# Refining a nanobody against an HTH OST-type domain protein

The target was an HTH OST-type domain-containing protein from Gammaproteobacteria.

Target sequence: MSHKEIIHALFDEMASEMASFIKESQSGFNEGWVPATYIKDQLQLKKSAYPQGNKIDNETGWLFATLARYLQDKEKVDFKKIGGRSFYKCK

Starting nanobody, numbered sequentially along the chain: QVQLQESGGGSVQAGGSLRLSCVASGSSIRNMRMDWYRQAPGKQRELVAGITRFGDESYGDFVKGRFTISRDNAKNTVYLQMDSLKPEDTAVYYCAALVISLERGVSVYWGHGTQVTVSS

Structure prediction before any mutation:
Amino acid sequence: MSHKEIIHALFDEMASEMASFIKESQSGFNEGWVPATYIKDQLQLKKSAYPQGNKIDNETGWLFATLARYLQDKEKVDFKKIGGRSFYKCK
Amino acid sequence: QVQLQESGGGSVQAGGSLRLSCVASGSSIRNMRMDWYRQAPGKQRELVAGITRFGDESYGDFVKGRFTISRDNAKNTVYLQMDSLKPEDTAVYYCAALVISLERGVSVYWGHGTQVTVSS
């Protein structure tokens, strides 16, 4: 495998891991809507340990945001926003 | 160490179907990512489909809903169902296993390939 092939495969695996965590967590939340803050906290993705983010250090979650958008674009998760808070639910 | 052996290739008319199988031995595939690749003569190898350890599927753009990857961990086997086959799908199809470990990083294991030939 080339570096390109491996990087895309690993990204898929990371996204799939997060989707599995969301699915497992759904029973703990109203109608299965898992808060983004819960996901970031439990998976330790709330810090800008990866690419440079915004000015709000512990609020960026750049890796989380990238994976969540990818899952949404692949129609693996549904997204909703309530009062400025983001929620995810596996399809 | 895992060894991969593909089967199910052959010759088929355009519009036909084939089901490829990839049987693994030596290790369980339960925690592995599994992929199908193809290579036609004079062309670069390209990803056909991949499936994560949790069963999440991905496909190359050219597949356009015609192929389906699946896994059966109990049989240590990965499948590629290929429908609506076109002459452009003529290639050798390879199974690959991707193993991630903290100790060794990424290891890749390849099968020997199976020929698929689609006639007009």

All structures and binding effects described here were computed by a prediction model, not measured in a laboratory.

## 1. Position 98

The first mutant changed the nanobody's CDR3 leucine 98 to arginine. Leu98 had rested against target Met1. The replacement was predicted to weaken binding greatly, so the starting design remained the baseline. No reliable complex emerged, perhaps because a charge suited this nonpolar spot poorly.

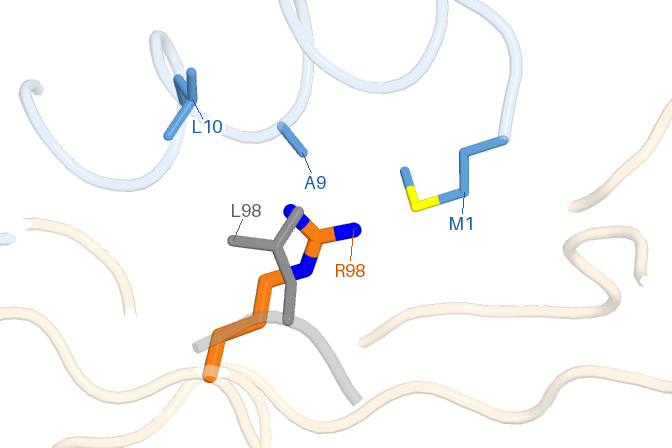
Leucine 98 to arginine near target Met1, Ala9 and Leu10, with the old side chain gray, the new one orange and target residues blue. Only one of the repeated predictions is pictured each time, with dashes for its possible hydrogen bonds; the description keeps to bonds found in a majority of the models.

## 2. Positions 33, 51 and 53

This mutant combined arginine 33 to serine in CDR1 with isoleucine 51 to serine and arginine 53 to tyrosine in CDR2. Arg33 had lain against target Ala9 and formed salt bridges with Asp12 and Glu13. Ile51 grazed target Glu13, while Arg53 paired with Glu17.

The set was predicted to be highly deleterious and was dropped. Its placement was uncertain, plausibly because positive charges facing an acidic helix were gone.

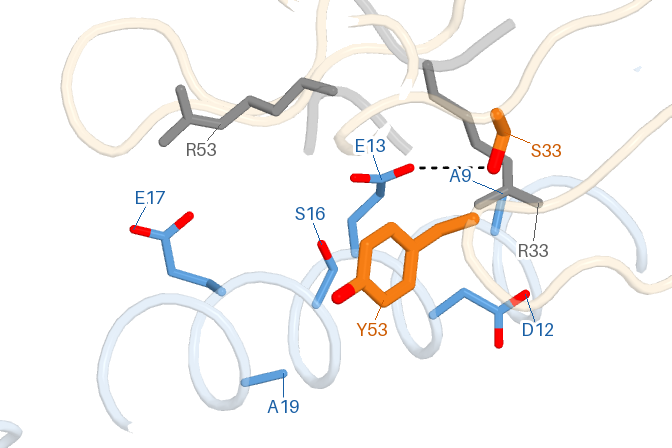
Arginine 33 to serine and arginine 53 to tyrosine, near target Asp12, Glu13 and Glu17.

## 3. Positions 52, 54 and 56

CDR2 received threonine 52 to serine, phenylalanine 54 to tyrosine and aspartate 56 to asparagine. Thr52 had nestled against target Asp12, Glu13 and Ser16, and Phe54 against Glu17 and Ser20. Thr52 and Asp56 both hydrogen-bonded to target Ser16, and Asp56 formed a salt bridge with Lys76.

Binding was predicted to diminish sharply, leaving the baseline unchanged. The Ser16 bonds survived, and Tyr54 added contact with Ser16 and a hydrogen bond to Glu17. Losing Thr52's packing and the Lys76 bridge may have outweighed those gains.

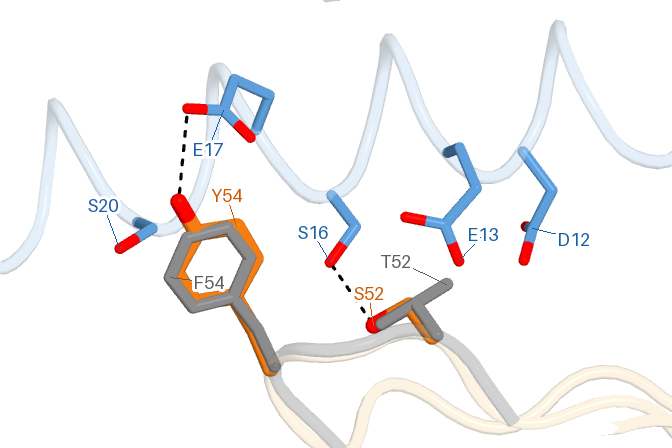
Phenylalanine 54 to tyrosine and threonine 52 to serine, near target Glu13, Ser16 and Glu17.

## 4. Position 106

Next came valine 106 to glutamate, at a CDR3 site touching target Ile6 and Leu10. It was predicted to be very harmful and was discarded. The model found no dependable arrangement, probably because burying a carboxylate against hydrocarbon side chains is costly.

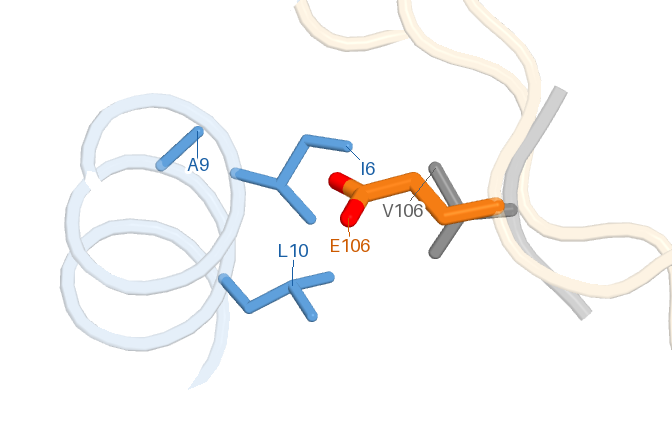
Valine 106 to glutamate, overlaid on the baseline pose near target Ile6, Ala9 and Leu10.

## 5. Positions 33, 51 and 54

Arginine 33 to proline accompanied isoleucine 51 to phenylalanine and phenylalanine 54 to leucine. The original residues had met the target helix from Ala9 to Ser20.

This mutant was predicted to weaken binding severely and was set aside. It could not be placed reliably. Proline cannot form Arg33's salt bridges and may distort the backbone, though the other replacements could have contributed.

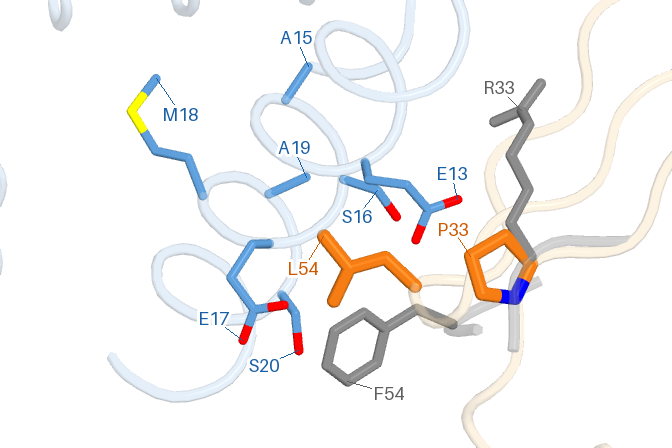
Phenylalanine 54 to leucine and arginine 33 to proline, overlaid on the baseline pose near target Glu13, Glu17 and Ser20.

## 6. Position 54

Here the sole replacement was phenylalanine 54 to histidine, beside target Glu17 and Ser20. It was predicted to strengthen binding and became the baseline.

His54 kept those contacts, reached target Ser16 and hydrogen-bonded to Glu17. A ring able to donate a hydrogen bond seemed to suit this polar surface. Tyr54 had made the same contacts in mutant 3, suggesting that its companion replacements caused that predicted loss.

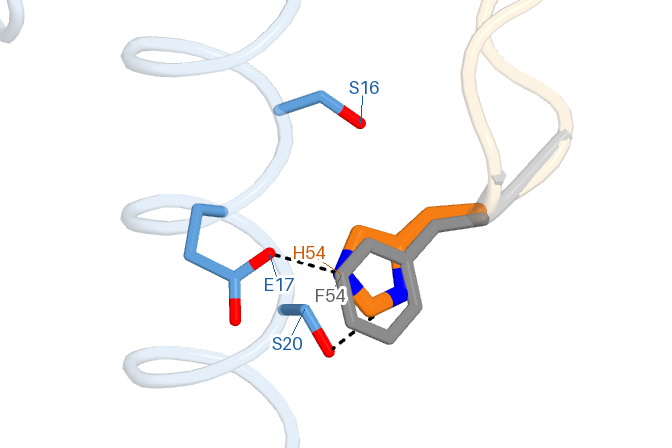
Phenylalanine 54 to histidine, near target Ser16, Glu17 and Ser20.

## 7. Positions 33, 54 and 57

This mutant carried arginine 33 to glutamine, histidine 54 to arginine and glutamate 57 to aspartate. Arg33 and His54 had engaged the target's acidic helix, and the backbone of CDR2's Glu57 had hydrogen-bonded to target Lys74.

The combination was predicted to be strongly deleterious, so the baseline stood. No trustworthy pose resulted. Neutralizing position 33 was a plausible but unisolated cause.

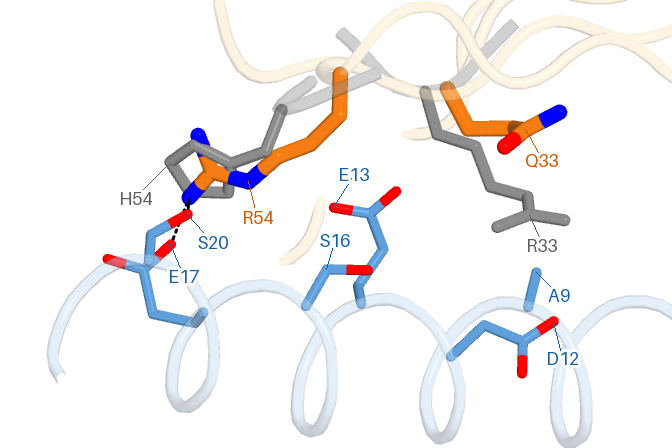
Histidine 54 to arginine and arginine 33 to glutamine, near target Asp12, Glu13 and Glu17.

## 8. Position 52

Threonine 52 to isoleucine altered the residue tucked against target Asp12, Glu13 and Ser16. It was predicted to diminish binding greatly and was not kept. The binding geometry became uncertain. Isoleucine is bulkier and lacks the hydroxyl for bonding to Ser16, and either difference might have mattered.

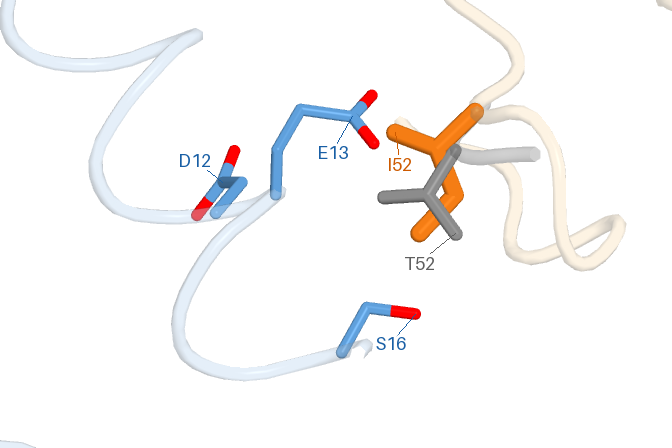
Threonine 52 to isoleucine, near target Asp12, Glu13 and Ser16.

## 9. Position 53

Arginine 53 to leucine replaced a salt-bridge partner of target Glu17. The change was predicted to be roughly neutral, and the baseline retained arginine. Leu53 hydrogen-bonded to target Glu13 through its backbone. Either this compensated or the bridge had contributed little.

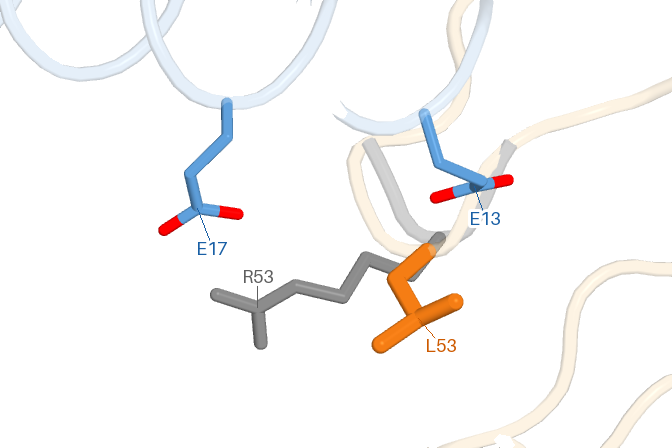
Arginine 53 to leucine, near target Glu13 and Glu17.

## 10. Position 58

In CDR2, serine 58 to leucine changed a residue hydrogen-bonded to target Asp12. The mutant was predicted to be harmful and was left behind. Leu58 leaned on Asp12 without bonding, and the nanobody's Thr52 lost its own contact there. The carboxylate apparently preferred a small polar neighbor.

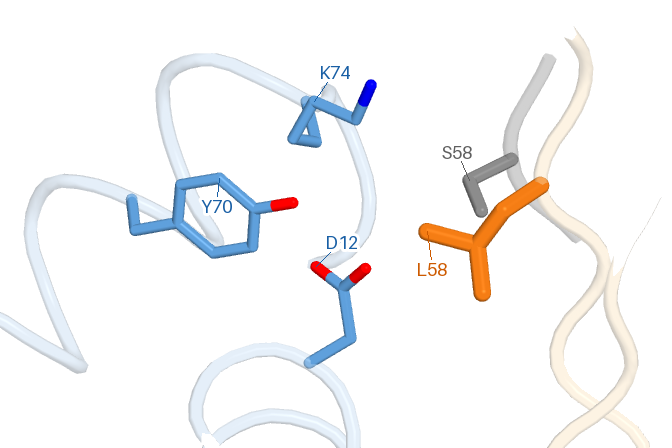
Serine 58 to leucine, near target Asp12, Tyr70 and Lys74.

## 11. Positions 52, 98 and 106

Threonine 52 to serine returned alongside leucine 98 to tryptophan and valine 106 to alanine. Thr52 had packed around target Asp12, Glu13 and Ser16, Leu98 against Met1, and Val106 against Ile6 and Leu10.

Together they were predicted to weaken binding substantially, and none was kept. Trp98 spread across target Met1, Ile6 and Ala9, but Ser52 retained only its hydrogen bond and Ala106 merely brushed Leu10. Extra bulk at one site seemingly could not repay lost packing elsewhere.

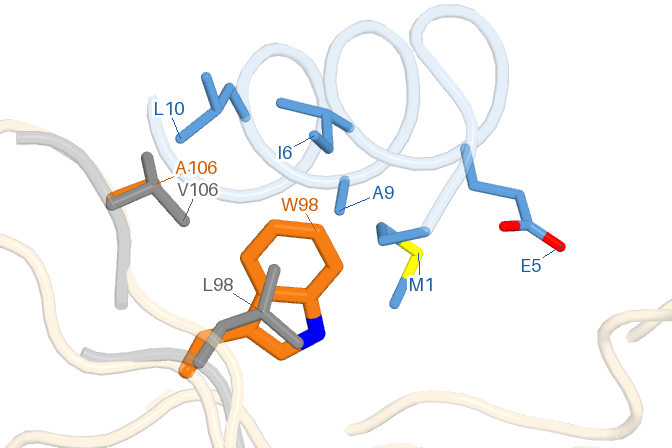
Leucine 98 to tryptophan and valine 106 to alanine, near target Met1, Ile6 and Leu10.

## 12. Position 33

Arginine 33 to asparagine tested the partner of target Asp12 and Glu13 on its own. Binding was predicted to diminish steeply, so Arg33 stayed. No convincing complex formed in the model, consistent with a short, neutral side chain being unable to replace the salt bridges.

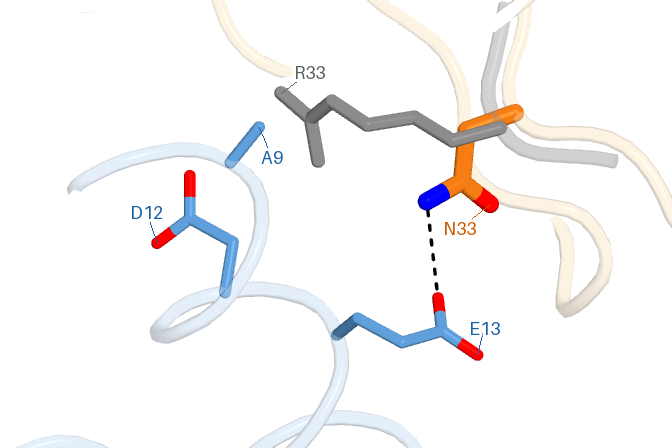
Arginine 33 to asparagine, near target Ala9, Asp12 and Glu13.

## 13. Positions 33, 51 and 98

Arginine 33 to lysine joined isoleucine 51 to valine and leucine 98 to tyrosine. Arg33 had bridged target Asp12 and Glu13, Ile51 had skimmed Glu13, and Leu98 had touched Met1.

The mutant was predicted to be very harmful and was rejected. Lys33 stayed against the helix without salt bridges, Val51 made no lasting contact, and Tyr98 touched target Met1 and Ala9. The nanobody's Arg53 gained a backbone bond to Glu13, while Ser58 lost its bond to Asp12. Weaker pairing with the acidic residues was a likely contributor.

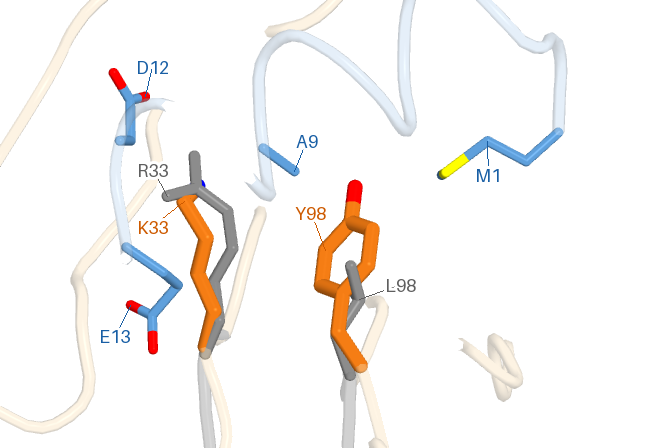
Arginine 33 to lysine and leucine 98 to tyrosine, near target Met1, Ala9, Asp12 and Glu13.

## 14. Positions 53, 54 and 98

The replacements were arginine 53 to asparagine, histidine 54 to lysine and leucine 98 to methionine. Arg53 and His54 had both engaged target Glu17, and Leu98 had contacted Met1.

They were predicted to be deleterious, and the baseline held. Asn53's backbone bonded to target Glu13, Lys54 formed a salt bridge with Glu17, and Met98 shifted to Ala9. The nanobody's framework Trp110 lost target Met1, and Ser58 lost its Asp12 bond. These scattered losses may have outweighed the new pairings.

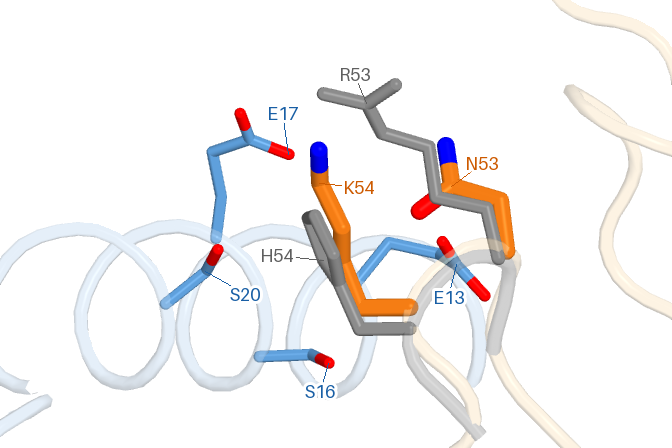
Histidine 54 to lysine and arginine 53 to asparagine, near target Glu13, Glu17 and Ser20.

## 15. Position 33

Arginine 33 to lysine was now tried alone, opposite target Asp12 and Glu13. It was predicted to weaken binding greatly and was not adopted.

Lys33 touched target Ala9 and Glu13 but formed no salt bridge. The nanobody's Leu98 lost target Met1, while Arg53 gained a backbone bond to Glu13. Charge alone appeared insufficient: arginine's longer reach and broad guanidinium group probably let it span the neighboring carboxylates.

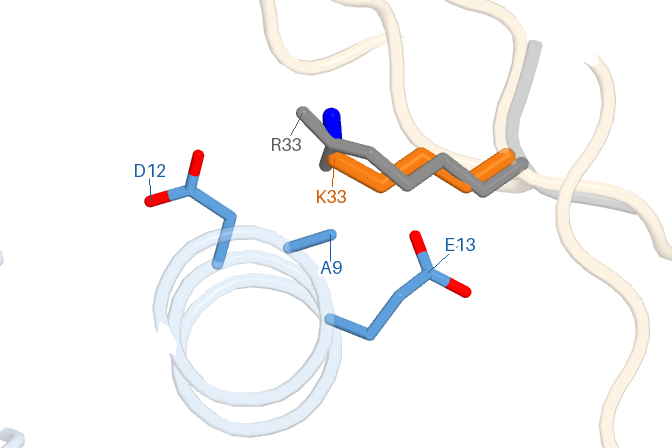
Arginine 33 to lysine, near target Ala9, Asp12 and Glu13.

## 16. Positions 57, 99 and 103

Glutamate 57 to proline was combined with valine 99 to leucine and glutamate 103 to arginine, the latter two in CDR3. Only Glu57 had a steady target contact, its backbone bond to Lys74.

The set was predicted to boost binding and became the baseline. Pro57 preserved that bond, while Leu99 and Arg103 made no persistent target contact, so the contacts did not explain the gain. A stiffer CDR2 or less negative charge near an acidic target might have helped, but no replacement could be credited individually.

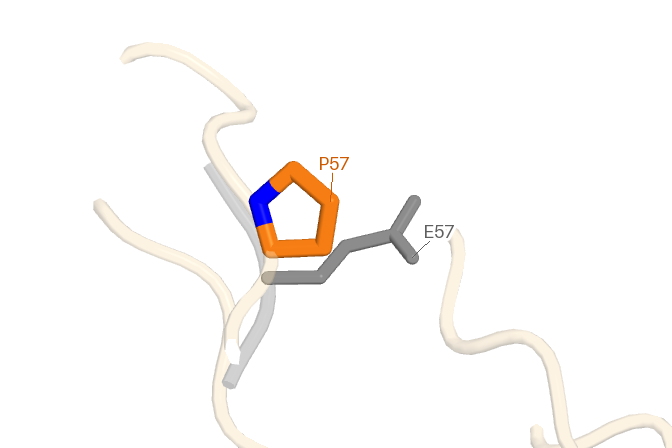
Glutamate 57 to proline, with no target residue close enough to be drawn.

## What this target wants from a binder

The best design was mutant 16, carrying His54, Pro57, Leu99 and Arg103. It had a confidently modelled interface and was predicted to bind more strongly than the starting nanobody.

Final sequence: QVQLQESGGGSVQAGGSLRLSCVASGSSIRNMRMDWYRQAPGKQRELVAGITRHGDPSYGDFVKGRFTISRDNAKNTVYLQMDSLKPEDTAVYYCAALLISLRRGVSVYWGHGTQVTVSS

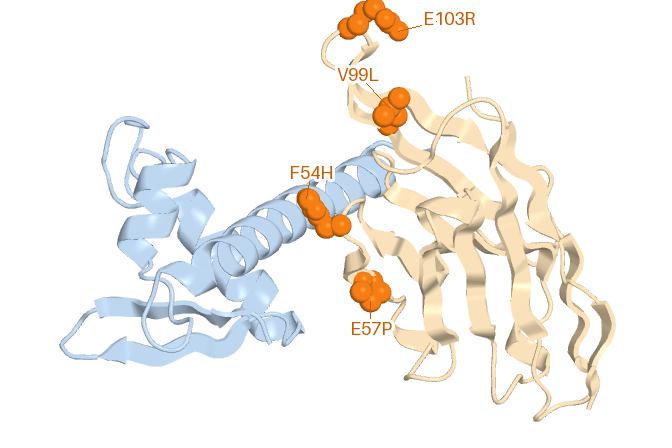
The final complex, with the target pale blue, the nanobody pale orange and side chains differing from the start as orange spheres.

Along the target's acidic helix, the predictions favored nanobody Arg33 opposite Asp12 and Glu13, a small hydroxyl-bearing Thr52 and Ser58 beside Ser16 and Asp12, and His54 bonding to Glu17. Position 53 tolerated leucine. Asp56 paired with target Lys76, although it was never tested alone.

At the target's nonpolar patch of Met1, Ile6 and Leu10, the predictions favored keeping nanobody Leu98 and Val106. Ile100, Val108 and Trp110 supported this patch, and framework Tyr37 and Arg45 met target Glu5, but none was varied.

The predictions argued against charges at 98 or 106, larger hydrophobic side chains at 52 or 58, and every substitute tried for Arg33, even lysine.